The target is a DUF2917 domain-containing protein from Oxalobacteraceae, possibly a single domain of it: MKNIVAHDFLVLQPRQLISVSADVALTMQIDNGCVWVTIEGDNEDYWLFGGDTLALIAGRHVVIEADKVFSRIDFLPSLQLADRQCMPIPVASSDVEALADY

The starting binder is an antibody Fv: VH: EVQLVESGGGLVQPKGSLKLSCAASGFNFEKYDMNWVRQAPGKGLEWVARISRISGETVTYYADSVKDRFTISRDDSQSMLYLQMNNLKTEDTAMYYCVRSSEFYWGQGTSVTVSS VL: DIQMTQSPASLSASVGETVTITCRASGNINDQLAWFQQKQGKSPQLLVYNAQYLADGVPSRFSGSGSGTQYSLKINSLQPEDFGSYYCQHFYDYPYTFGGGTKLEIK

This is the structural model for those sequences.
Amino acid sequence: MKNIVAHDFLVLQPRQLISVSADVALTMQIDNGCVWVTIEGDNEDYWLFGGDTLALIAGRHVVIEADKVFSRIDFLPSLQLADRQCMPIPVASSDVEALADY
Amino acid sequence: EVQLVESGGGLVQPKGSLKLSCAASGFNFEKYDMNWVRQAPGKGLEWVARISRISGETVTYYADSVKDRFTISRDDSQSMLYLQMNNLKTEDTAMYYCVRSSEFYWGQGTSVTVSS
Amino acid sequence: DIQMTQSPASLSASVGETVTITCRASGNINDQLAWFQQKQGKSPQLLVYNAQYLADGVPSRFSGSGSGTQYSLKINSLQPEDFGSYYCQHFYDYPYTFGGGTKLEIK
């Protein structure tokens, strides 16, 4: 199970499945693609598209599965990114892990 | 079963105000981003506003045509979405739909007519 | 803002024909596009997500295609239940604009 921290991202191939958890509350935001998400203790399956957000509770096991399309997911701090598309990214957030080769 | 039921539409004069409601049921309302979309009579669809939850904070987005006049809000404890519409114009005349972002569930709509 | 130009605005066709509806975006939307069907007097329903993938329960005679700024919805072998209005919408960047719509009528 992969531990996720603020400003991490995932890139999933079609039908790829990954299990994650975070030590702190985060917001998952789908940058592009389509994913299915299940959360420990929640009996809904969440089907999320680009632009959708989902709150993550600290310590919960989360399963993320890409649907039929390449998908990128960003993990945002619990403090606001209220106008992400219209605001410059703070200098600290420019340290978001970006592994181009995986 | 997912249900979205809009209410609060009606006839209102220009520069008037109206508050729309959307009652949600059958899903974990607090986990979903929600939208309002409108359709003028005989016309196409126009996205109006969206409300997201980011770690206990609400984030709102608006179409330019309604910015500073409309306010989207939600009450997660009651599973209600709202649209406060102020300074209404005749071009705001439309059917207003409540839309859940994920899986794109649409309500039946509530009609707003702005006429002098 | 990204504008969606949808064409044609209206289209007449017979049952059994194949039709194509197009949407052009004023900027790259990276396949973040959905197609909706709206039957008269009803709310819209999702047909296609992420440009090419069919929503659950949508017949395989529907197909989406395109990339970048150019996208199409194709309906093979039209059935009586396919007549109505069709809309594209992008969700790449706010505002999430719709195309102008295409009214598909029986000839």
């Amino acid at each position: 199970m992969k531990n996720i921290v603020a400003h991490d991202f995932l890139v999933l191939q079609p039908r790829q499945l990954i299990s994650v958890s975070a030590d702190v509350a985060l917001t998952m935001q789908i940058d592009n693609g389509c994913v299915w998400v299940t959360i420990e203790g929640d009996n809904e399956d969440y089907w999320l598209f680009g632009g959708d957000t989902l709150a993550l509770i600290a310590g919960r096991h989360v399963v993320i599965e890409a649907d039929k399309v390449f998908s990128r997911i960003d993990f945002l701090p619990s403090l606001q990114l209220a106008d992400r598309q219209c605001m410059p990214i703070p200098v600290a957030s420019s340290d978001v892990e970006a592994l181009a080769d995986y | 079963e997912v249900q979205l039921v809009e209410s609060g539409g009606g006839l209102v004069q220009p520069k008037g105000s109206l508050k729309l409601s959307c009652a949600a049921s059958g899903f974990n309302f607090e986990k979903y981003d929600m939208n309002w979309v409108r359709q003028a009579p005989g016309k196409g669809l126009e996205w109006v506003a969206r409300i997201s939850r980011i770690s206990g904070e609400t984030v709102t987005y608006y179409a330019d045509s309604v910015k500073d006049r409309f306010t989207i809000s939600r009450d997660d404890s009651q599973s209600m979405l709202y649209l406060q519409m102020n300074n209404l114009k005749t071009e705001d005349t439309a059917m207003y739909y409540c839309v859940r972002s994920s899986e794109f569930y649409w309500g039946q709509g509530t009609s707003v007519t702005v006429s002098s | 803002d990204i504008q969606m130009t949808q064409s044609p605005a209206s289209l007449s066709a017979s049952v059994g024909e194949t039709v194509t509806i197009t949407c052009r975006a004023s900027g790259n939307i990276n396949d973040q596009l959905a197609w909706f069907q709206q039957k008269q007097g009803k709310s819209p329903q999702l047909l296609v997500y992420n440009a090419q993938y069919l929503a659950d329960g949508v017949p395989s005679r529907f197909s989406g295609s395109g990339s970048g700024t150019q996208y199409s919805l194709k309906i093979n072998s039209l059935q009586p239940e396919d007549f109505g209005s069709y809309y594209c919408q992008h969700f790449y960047d706010y505002p999430y604009t719709f195309g102008g719509g295409t009214k598909l009528e029986i000839k």

The site lies largely on the target's strands and has three main parts. Trp47, Phe49 and Cys34 form a hydrophobic patch, bordered by Asp67, Lys68 and Val69 and met by the light chain and the heavy chain's CDR-H3 loop. The stretch from Gly51 to Ala55 offers backbone hydrogen bonds and the charge of Asp52 to CDR-H1 and CDR-H2. Asp42, Glu44 and Tyr46 make a polar edge facing CDR-H1.

Residues are numbered sequentially along each chain, and those marked heavy or light belong to the antibody. Every structure and outcome here is computed, and no binding has been measured. Each step is compared with the parent sequence, the best design up to that point.

## Step 1: light Y49H

The light Y49H mutation ranks lower. Light Tyr49, a framework residue, rests against the target's Cys34, Trp47, Phe49 and Asp67 and hydrogen bonds to Asp67. With histidine, the model finds no reliable pose. The smaller, more polar ring probably neither covers the patch nor reaches the aspartate as well.

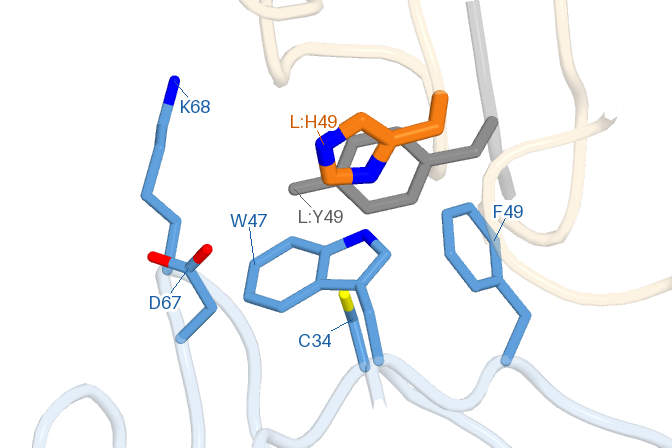
Light Y49H near target Cys34, Trp47, Phe49 and Asp67, with the old side chain gray, the new one orange and target residues blue. These views use one predicted model apiece and draw its polar contacts as dashes; a bond that most other predictions lack is treated as absent in the text.

## Step 2: heavy V59I

Heavy V59I leaves the ranking essentially unchanged. Neither side chain makes lasting contact with the target from this CDR-H2 position, so the extra carbon appears to have nothing to bury. Valine stays.

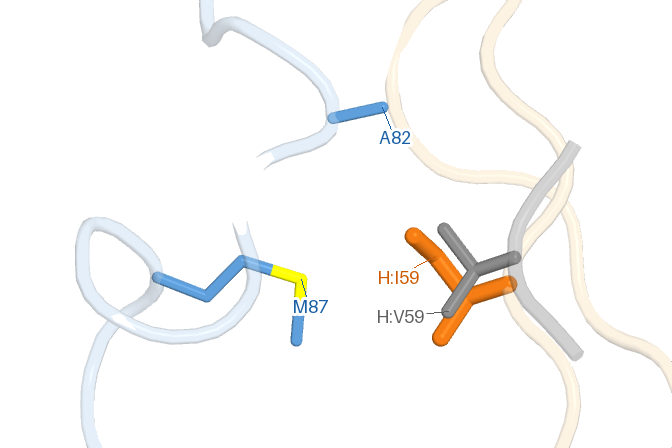
Heavy V59I with target Ala82 and Met87.

## Step 3: heavy R50Y

Heavy R50Y is predicted to impair binding severely. In CDR-H2, heavy Arg50 forms a salt bridge with target Asp52 and a hydrogen bond to the Gly51 backbone. The variant has no dependable pose. Tyrosine cannot supply the charge, whose loss may also expose the repulsion between Asp52 and nearby heavy Asp33.

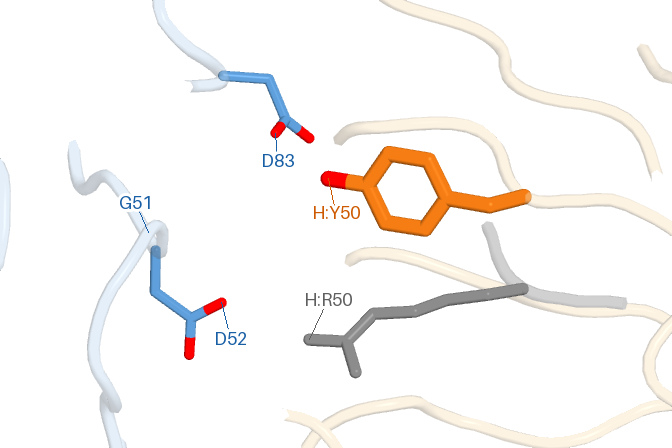
Heavy R50Y with target Gly51 and Asp52.

## Step 4: heavy Y32N and light Y96W

Together, heavy Y32N and light Y96W rank level with the parent sequence. Heavy Asn32 keeps the tyrosine's hydrogen bond to target Glu44 but gives up its packing against Tyr46. Light Tyr96 only grazes Gly51, and tryptophan finds no stable contact. A new backbone hydrogen bond from heavy Glu103 to Trp47 may offset the lost packing. Neither mutation is kept.

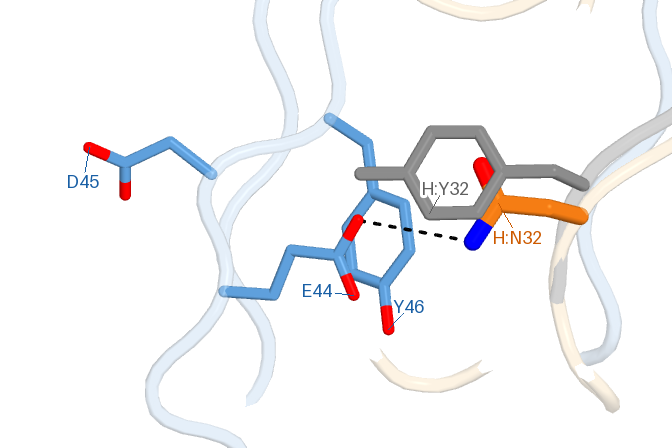
Heavy Y32N with target Glu44 and Tyr46.

## Step 5: heavy S102F

With heavy S102F, the antibody is much less likely to bind, by the model. Heavy Ser102 in CDR-H3 hydrogen bonds to the backbone of target Trp47, and its replacement leaves the pose uncertain. Despite the aromatic neighbors, phenylalanine is probably too bulky this close to the strand, and it has no hydroxyl to offer.

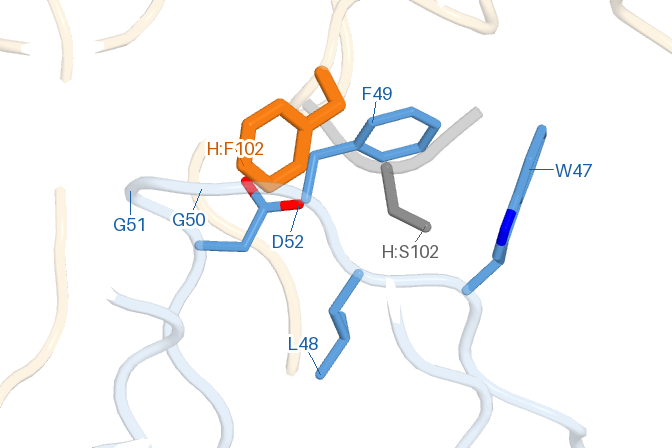
Heavy S102F, laid onto the parent pose, with target Trp47 through Asp52.

## Step 6: heavy N28W and light N50V

Combining heavy N28W with light N50V brings a large predicted loss. Heavy Asn28 hydrogen bonds to target Asp42, Glu44 and Tyr46, while light Asn50 lies against Gly33 and bonds to its backbone. No convincing pose remains. Both mutations put hydrophobic groups where amides satisfied polar partners, so either could be responsible.

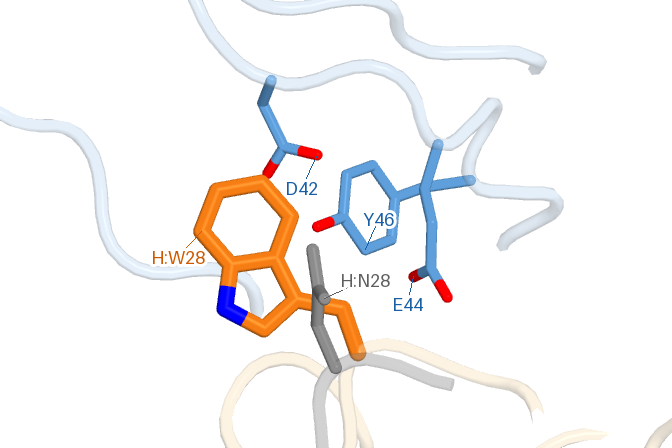
Heavy N28W, laid onto the parent pose, with target Asp42, Glu44 and Tyr46.

## Step 7: heavy S52P and light Y53R

Heavy S52P with light Y53R ranks far lower. Heavy Ser52 merely brushes target Thr53, whereas light Tyr53 packs against Lys68 and Val69 and hydrogen bonds to the Lys68 backbone. The model cannot place the variant with confidence. Proline may distort CDR-H2, and arginine may be repelled by the lysine, but these effects cannot be separated.

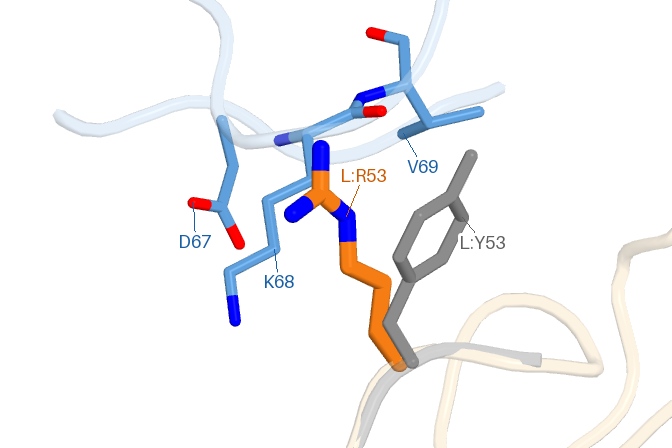
Light Y53R, laid onto the parent pose, with target Asp67, Lys68 and Val69.

## Step 8: light Y49S and light Y53R

Light Y49S and Y53R are together predicted to weaken binding greatly. They remove the ring covering the target's hydrophobic patch and the ring resting on Lys68 and Val69, and again no reliable pose emerges. Arginine is common to this step and the previous one, but is never tested alone, and serine seems a poor cover for the patch in its own right.

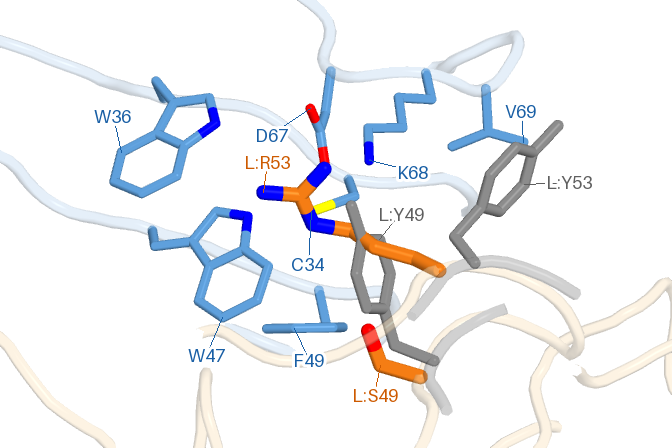
Light Y49S and Y53R, laid onto the parent pose, with target Trp47, Phe49, Lys68 and Val69.

## Step 9: light F91H

Light F91H makes no appreciable difference to the ranking. Both rings only skim target Gly50 from CDR-L3, which probably explains why the added polarity is tolerated. Phenylalanine is retained.

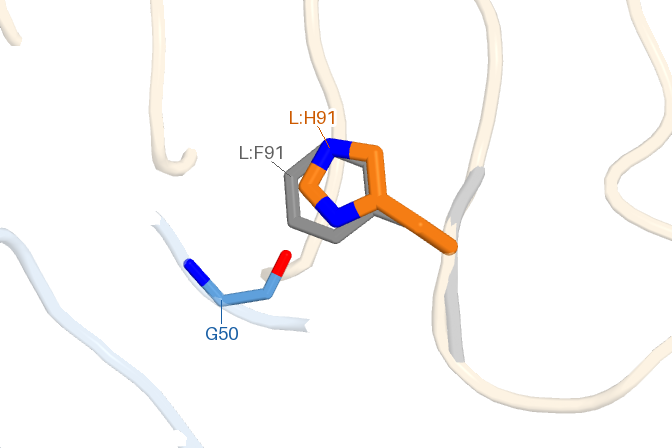
Light F91H, with the parent laid onto the new pose, beside target Gly50.

## Step 10: light Y53F and light A55M

Light Y53F with light A55M ranks far higher. In CDR-L2, light Phe53 loses the hydrogen bond to the target's Lys68 backbone but still packs against Lys68 and Val69. Light Met55 reaches Trp47, which alanine did not, while light Leu46 loses contact with that ring. A flexible hydrophobic chain against the indole is a plausible source of the gain, although neither mutation is isolated. Both enter the parent sequence.

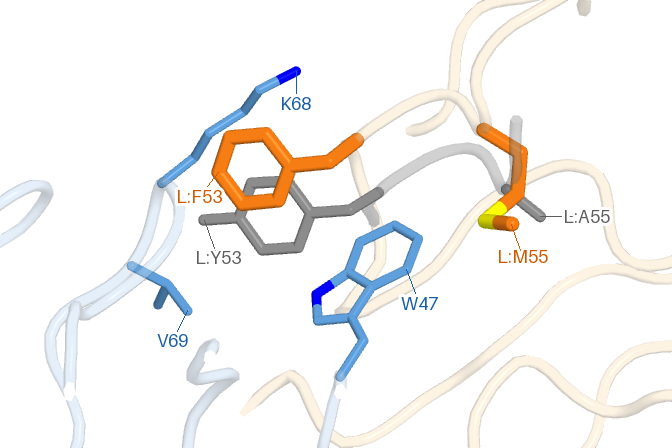
Light Y53F and A55M with target Trp47, Lys68 and Val69.

## Step 11: heavy S52K and heavy E103R

Heavy S52K and E103R jointly give a predicted gain. Unlike the short serine, heavy Lys52 hydrogen bonds to the target's Gly51 backbone and packs against Thr53, a contact that heavy Ile54 loses. Heavy Arg103 keeps the glutamate's contact with Trp47 and extends to Trp36. Arginine stacks well on aromatic rings, and added positive charge may suit this acidic site. Both mutations are carried forward, their separate shares unknown.

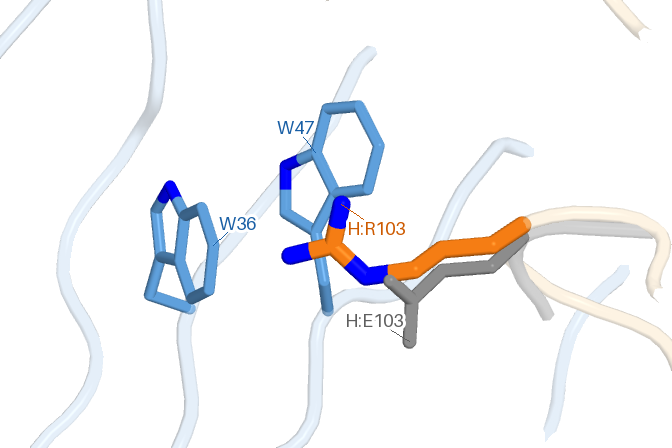
Heavy E103R with target Trp36 and Trp47.

## Step 12: heavy F104T

Heavy F104T is predicted to improve binding. Heavy Phe104 lay against target Phe49, whereas threonine meets Trp47, and heavy Ser102 and light Phe91 now pack against Phe49. In exchange, heavy Arg103 leaves Trp47, and the hydrogen bonds from heavy Ser102 to Trp47 and heavy Ser55 to Thr27 disappear. The smaller side chain seems to let its neighbors settle around the patch. Threonine joins the parent sequence.

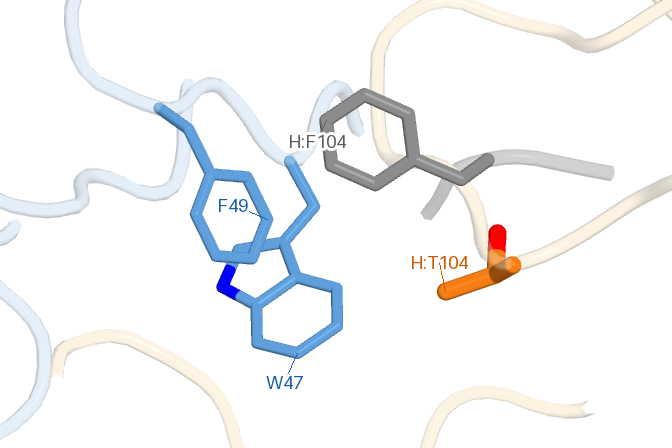
Heavy F104T with target Trp47 and Phe49.

## Step 13: heavy I54Q and heavy S101P

A large predicted loss follows heavy I54Q with heavy S101P. Heavy Gln54 packs against target Thr27 as isoleucine did, and heavy Pro101, like the serine, makes only glancing contact. Yet the pose shifts, and although some hydrogen bonds form, the packing on Trp47 and Phe49 gained in step 12 is undone. Proline may reshape CDR-H3, but the glutamine cannot be ruled out.

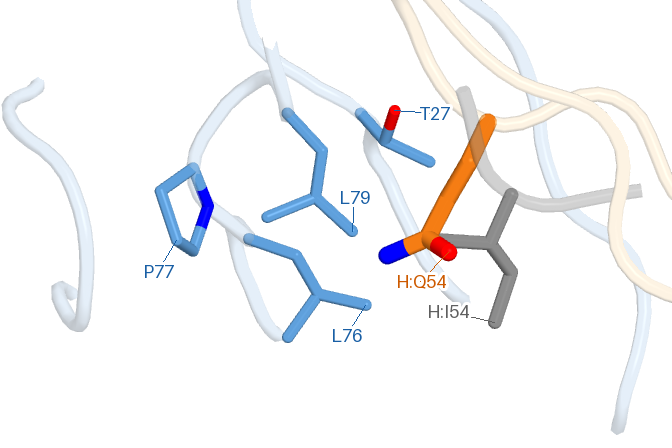
Heavy I54Q with target Thr27, Leu76, Pro77 and Leu79.

## Step 14: heavy K52Q

Heavy K52Q makes the antibody more likely to bind, by the model. Glutamine keeps the hydrogen bond to the target's Gly51 backbone, while dropping the lysine's contacts with Gln29 and Thr53. Nearby, heavy Ser55 gains hydrogen bonds to Thr27 and the Pro77 backbone. The position thus appears to need a donor with reach more than a charge. Glutamine is adopted.

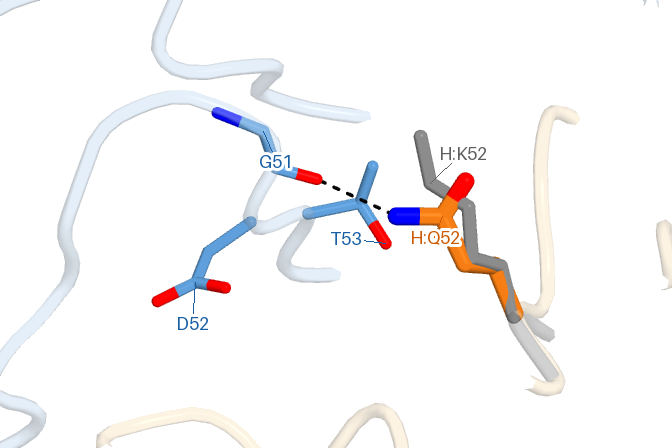
Heavy K52Q, with the parent laid onto the new pose, beside target Gly51, Asp52 and Thr53.

## Step 15: light M55L

Light M55L ranks about the same. Leucine packs against target Trp47 as methionine does, suggesting that hydrophobic bulk matters here more than exact shape. The parent sequence keeps methionine.

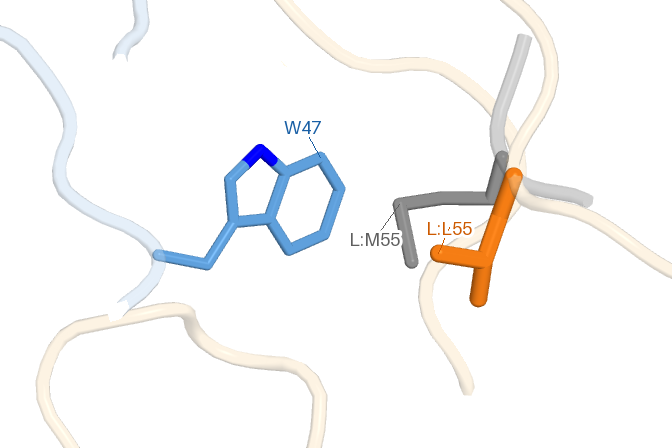
Light M55L with target Trp47.

## Step 16: light Y49F and light F53W

Light Y49F paired with light F53W is predicted to impair binding. Light Phe49 still covers the target's Cys34, Trp47 and Phe49, but loses Asp67 and the hydrogen bond to it. Light Trp53 reaches the same Lys68 and Val69 as before. The missing hydroxyl is the likelier cause, though the larger ring may contribute.

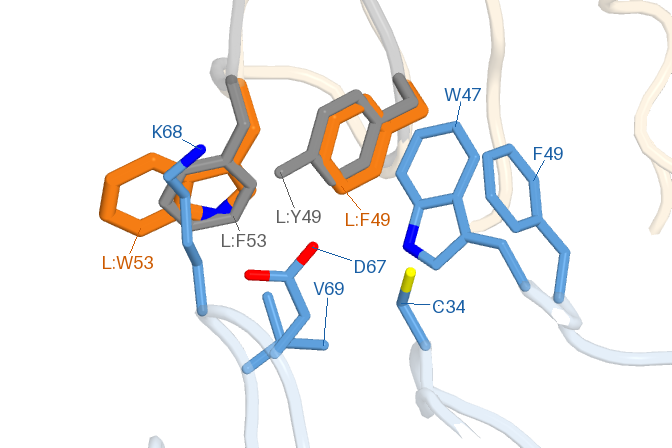
Light Y49F and F53W with target Trp47, Phe49, Asp67, Lys68 and Val69.

## Step 17: heavy R53S

Heavy R53S ranks lower. Both arginine and serine touch the target only lightly, around Thr53, so their own contacts do not explain the result. The pose shifts: heavy Ser102 gains a hydrogen bond to Asp52, but heavy Gln52, Ile54 and Ser55 lose contacts with Gly51, Thr53 and Pro77, respectively. Arginine may help hold CDR-H2 in place.

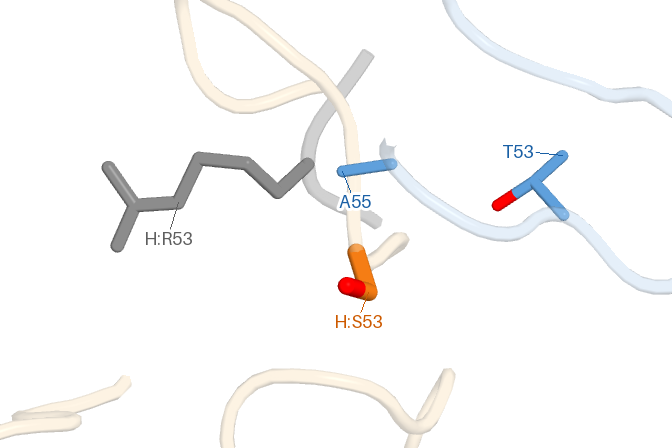
Heavy R53S, with the parent laid onto the new pose, beside target Thr53 and Ala55.

## Step 18: light L54T and light Y94R

Light L54T with light Y94R yields neither a predicted gain nor a loss. Threonine gives up the leucine's faint contact with target Lys68, and arginine turns the tyrosine's slight touch on Gly51 into a hydrogen bond to its backbone. An exposed bond may gain little over one to water. Neither mutation is kept.

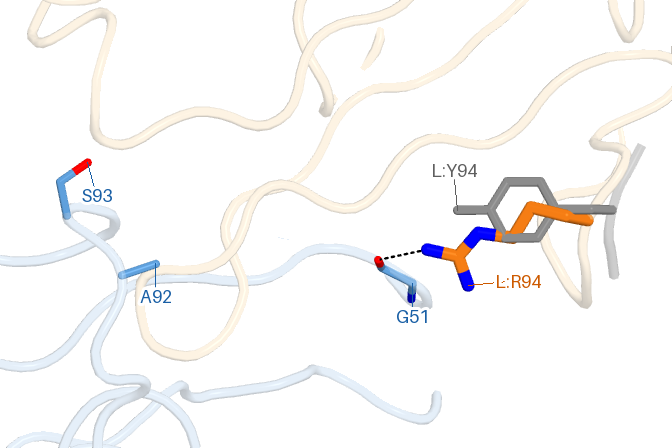
Light Y94R with target Gly51, Ala92 and Ser93.

## The resulting design

The best design comes from step 14 and ranks far higher than the start, with a confidently predicted interface. It carries heavy S52Q, E103R and F104T and light Y53F and A55M.

Its sequence is: VH: EVQLVESGGGLVQPKGSLKLSCAASGFNFEKYDMNWVRQAPGKGLEWVARIQRISGETVTYYADSVKDRFTISRDDSQSMLYLQMNNLKTEDTAMYYCVRSSRTYWGQGTSVTVSS VL: DIQMTQSPASLSASVGETVTITCRASGNINDQLAWFQQKQGKSPQLLVYNAQFLMDGVPSRFSGSGSGTQYSLKINSLQPEDFGSYYCQHFYDYPYTFGGGTKLEIK

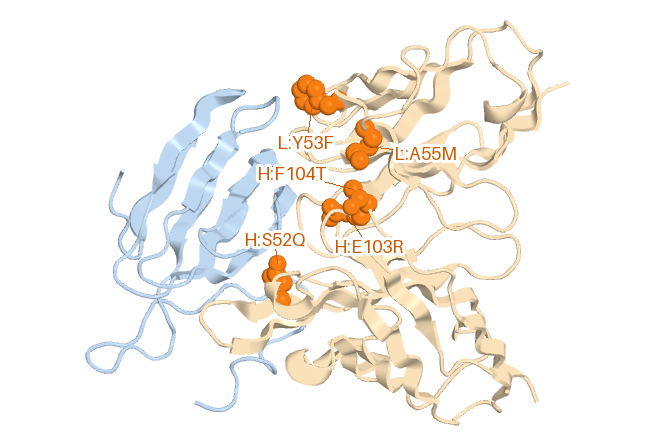
The final complex, with the target pale blue, the binder pale orange and side chains that differ from the start as orange spheres.

## What the target favors

At the target's Trp47 and Phe49 patch, the predictions favor hydrophobic cover of the right size: tyrosine at light 49, its hydroxyl reaching Asp67, methionine or leucine at light 55, and the compact threonine at heavy 104 beside a small residue at heavy 102. Phenylalanine at light 53 suits Lys68 and Val69.

The rest of the site favors polar partners. Heavy Arg50 pairs with Asp52, heavy Gln52 bonds to the Gly51 backbone, and heavy Arg53 seems to support their loop. Asparagines at heavy 28 and light 50 serve the acidic edge and the Gly33 backbone.

The predictions argue against removing the charge at heavy 50, crowding heavy 102 or shrinking light 49. On the weaker evidence of paired mutations, they also disfavor prolines at heavy 52 and 101, arginine at light 53, and hydrophobic replacements for the two asparagines.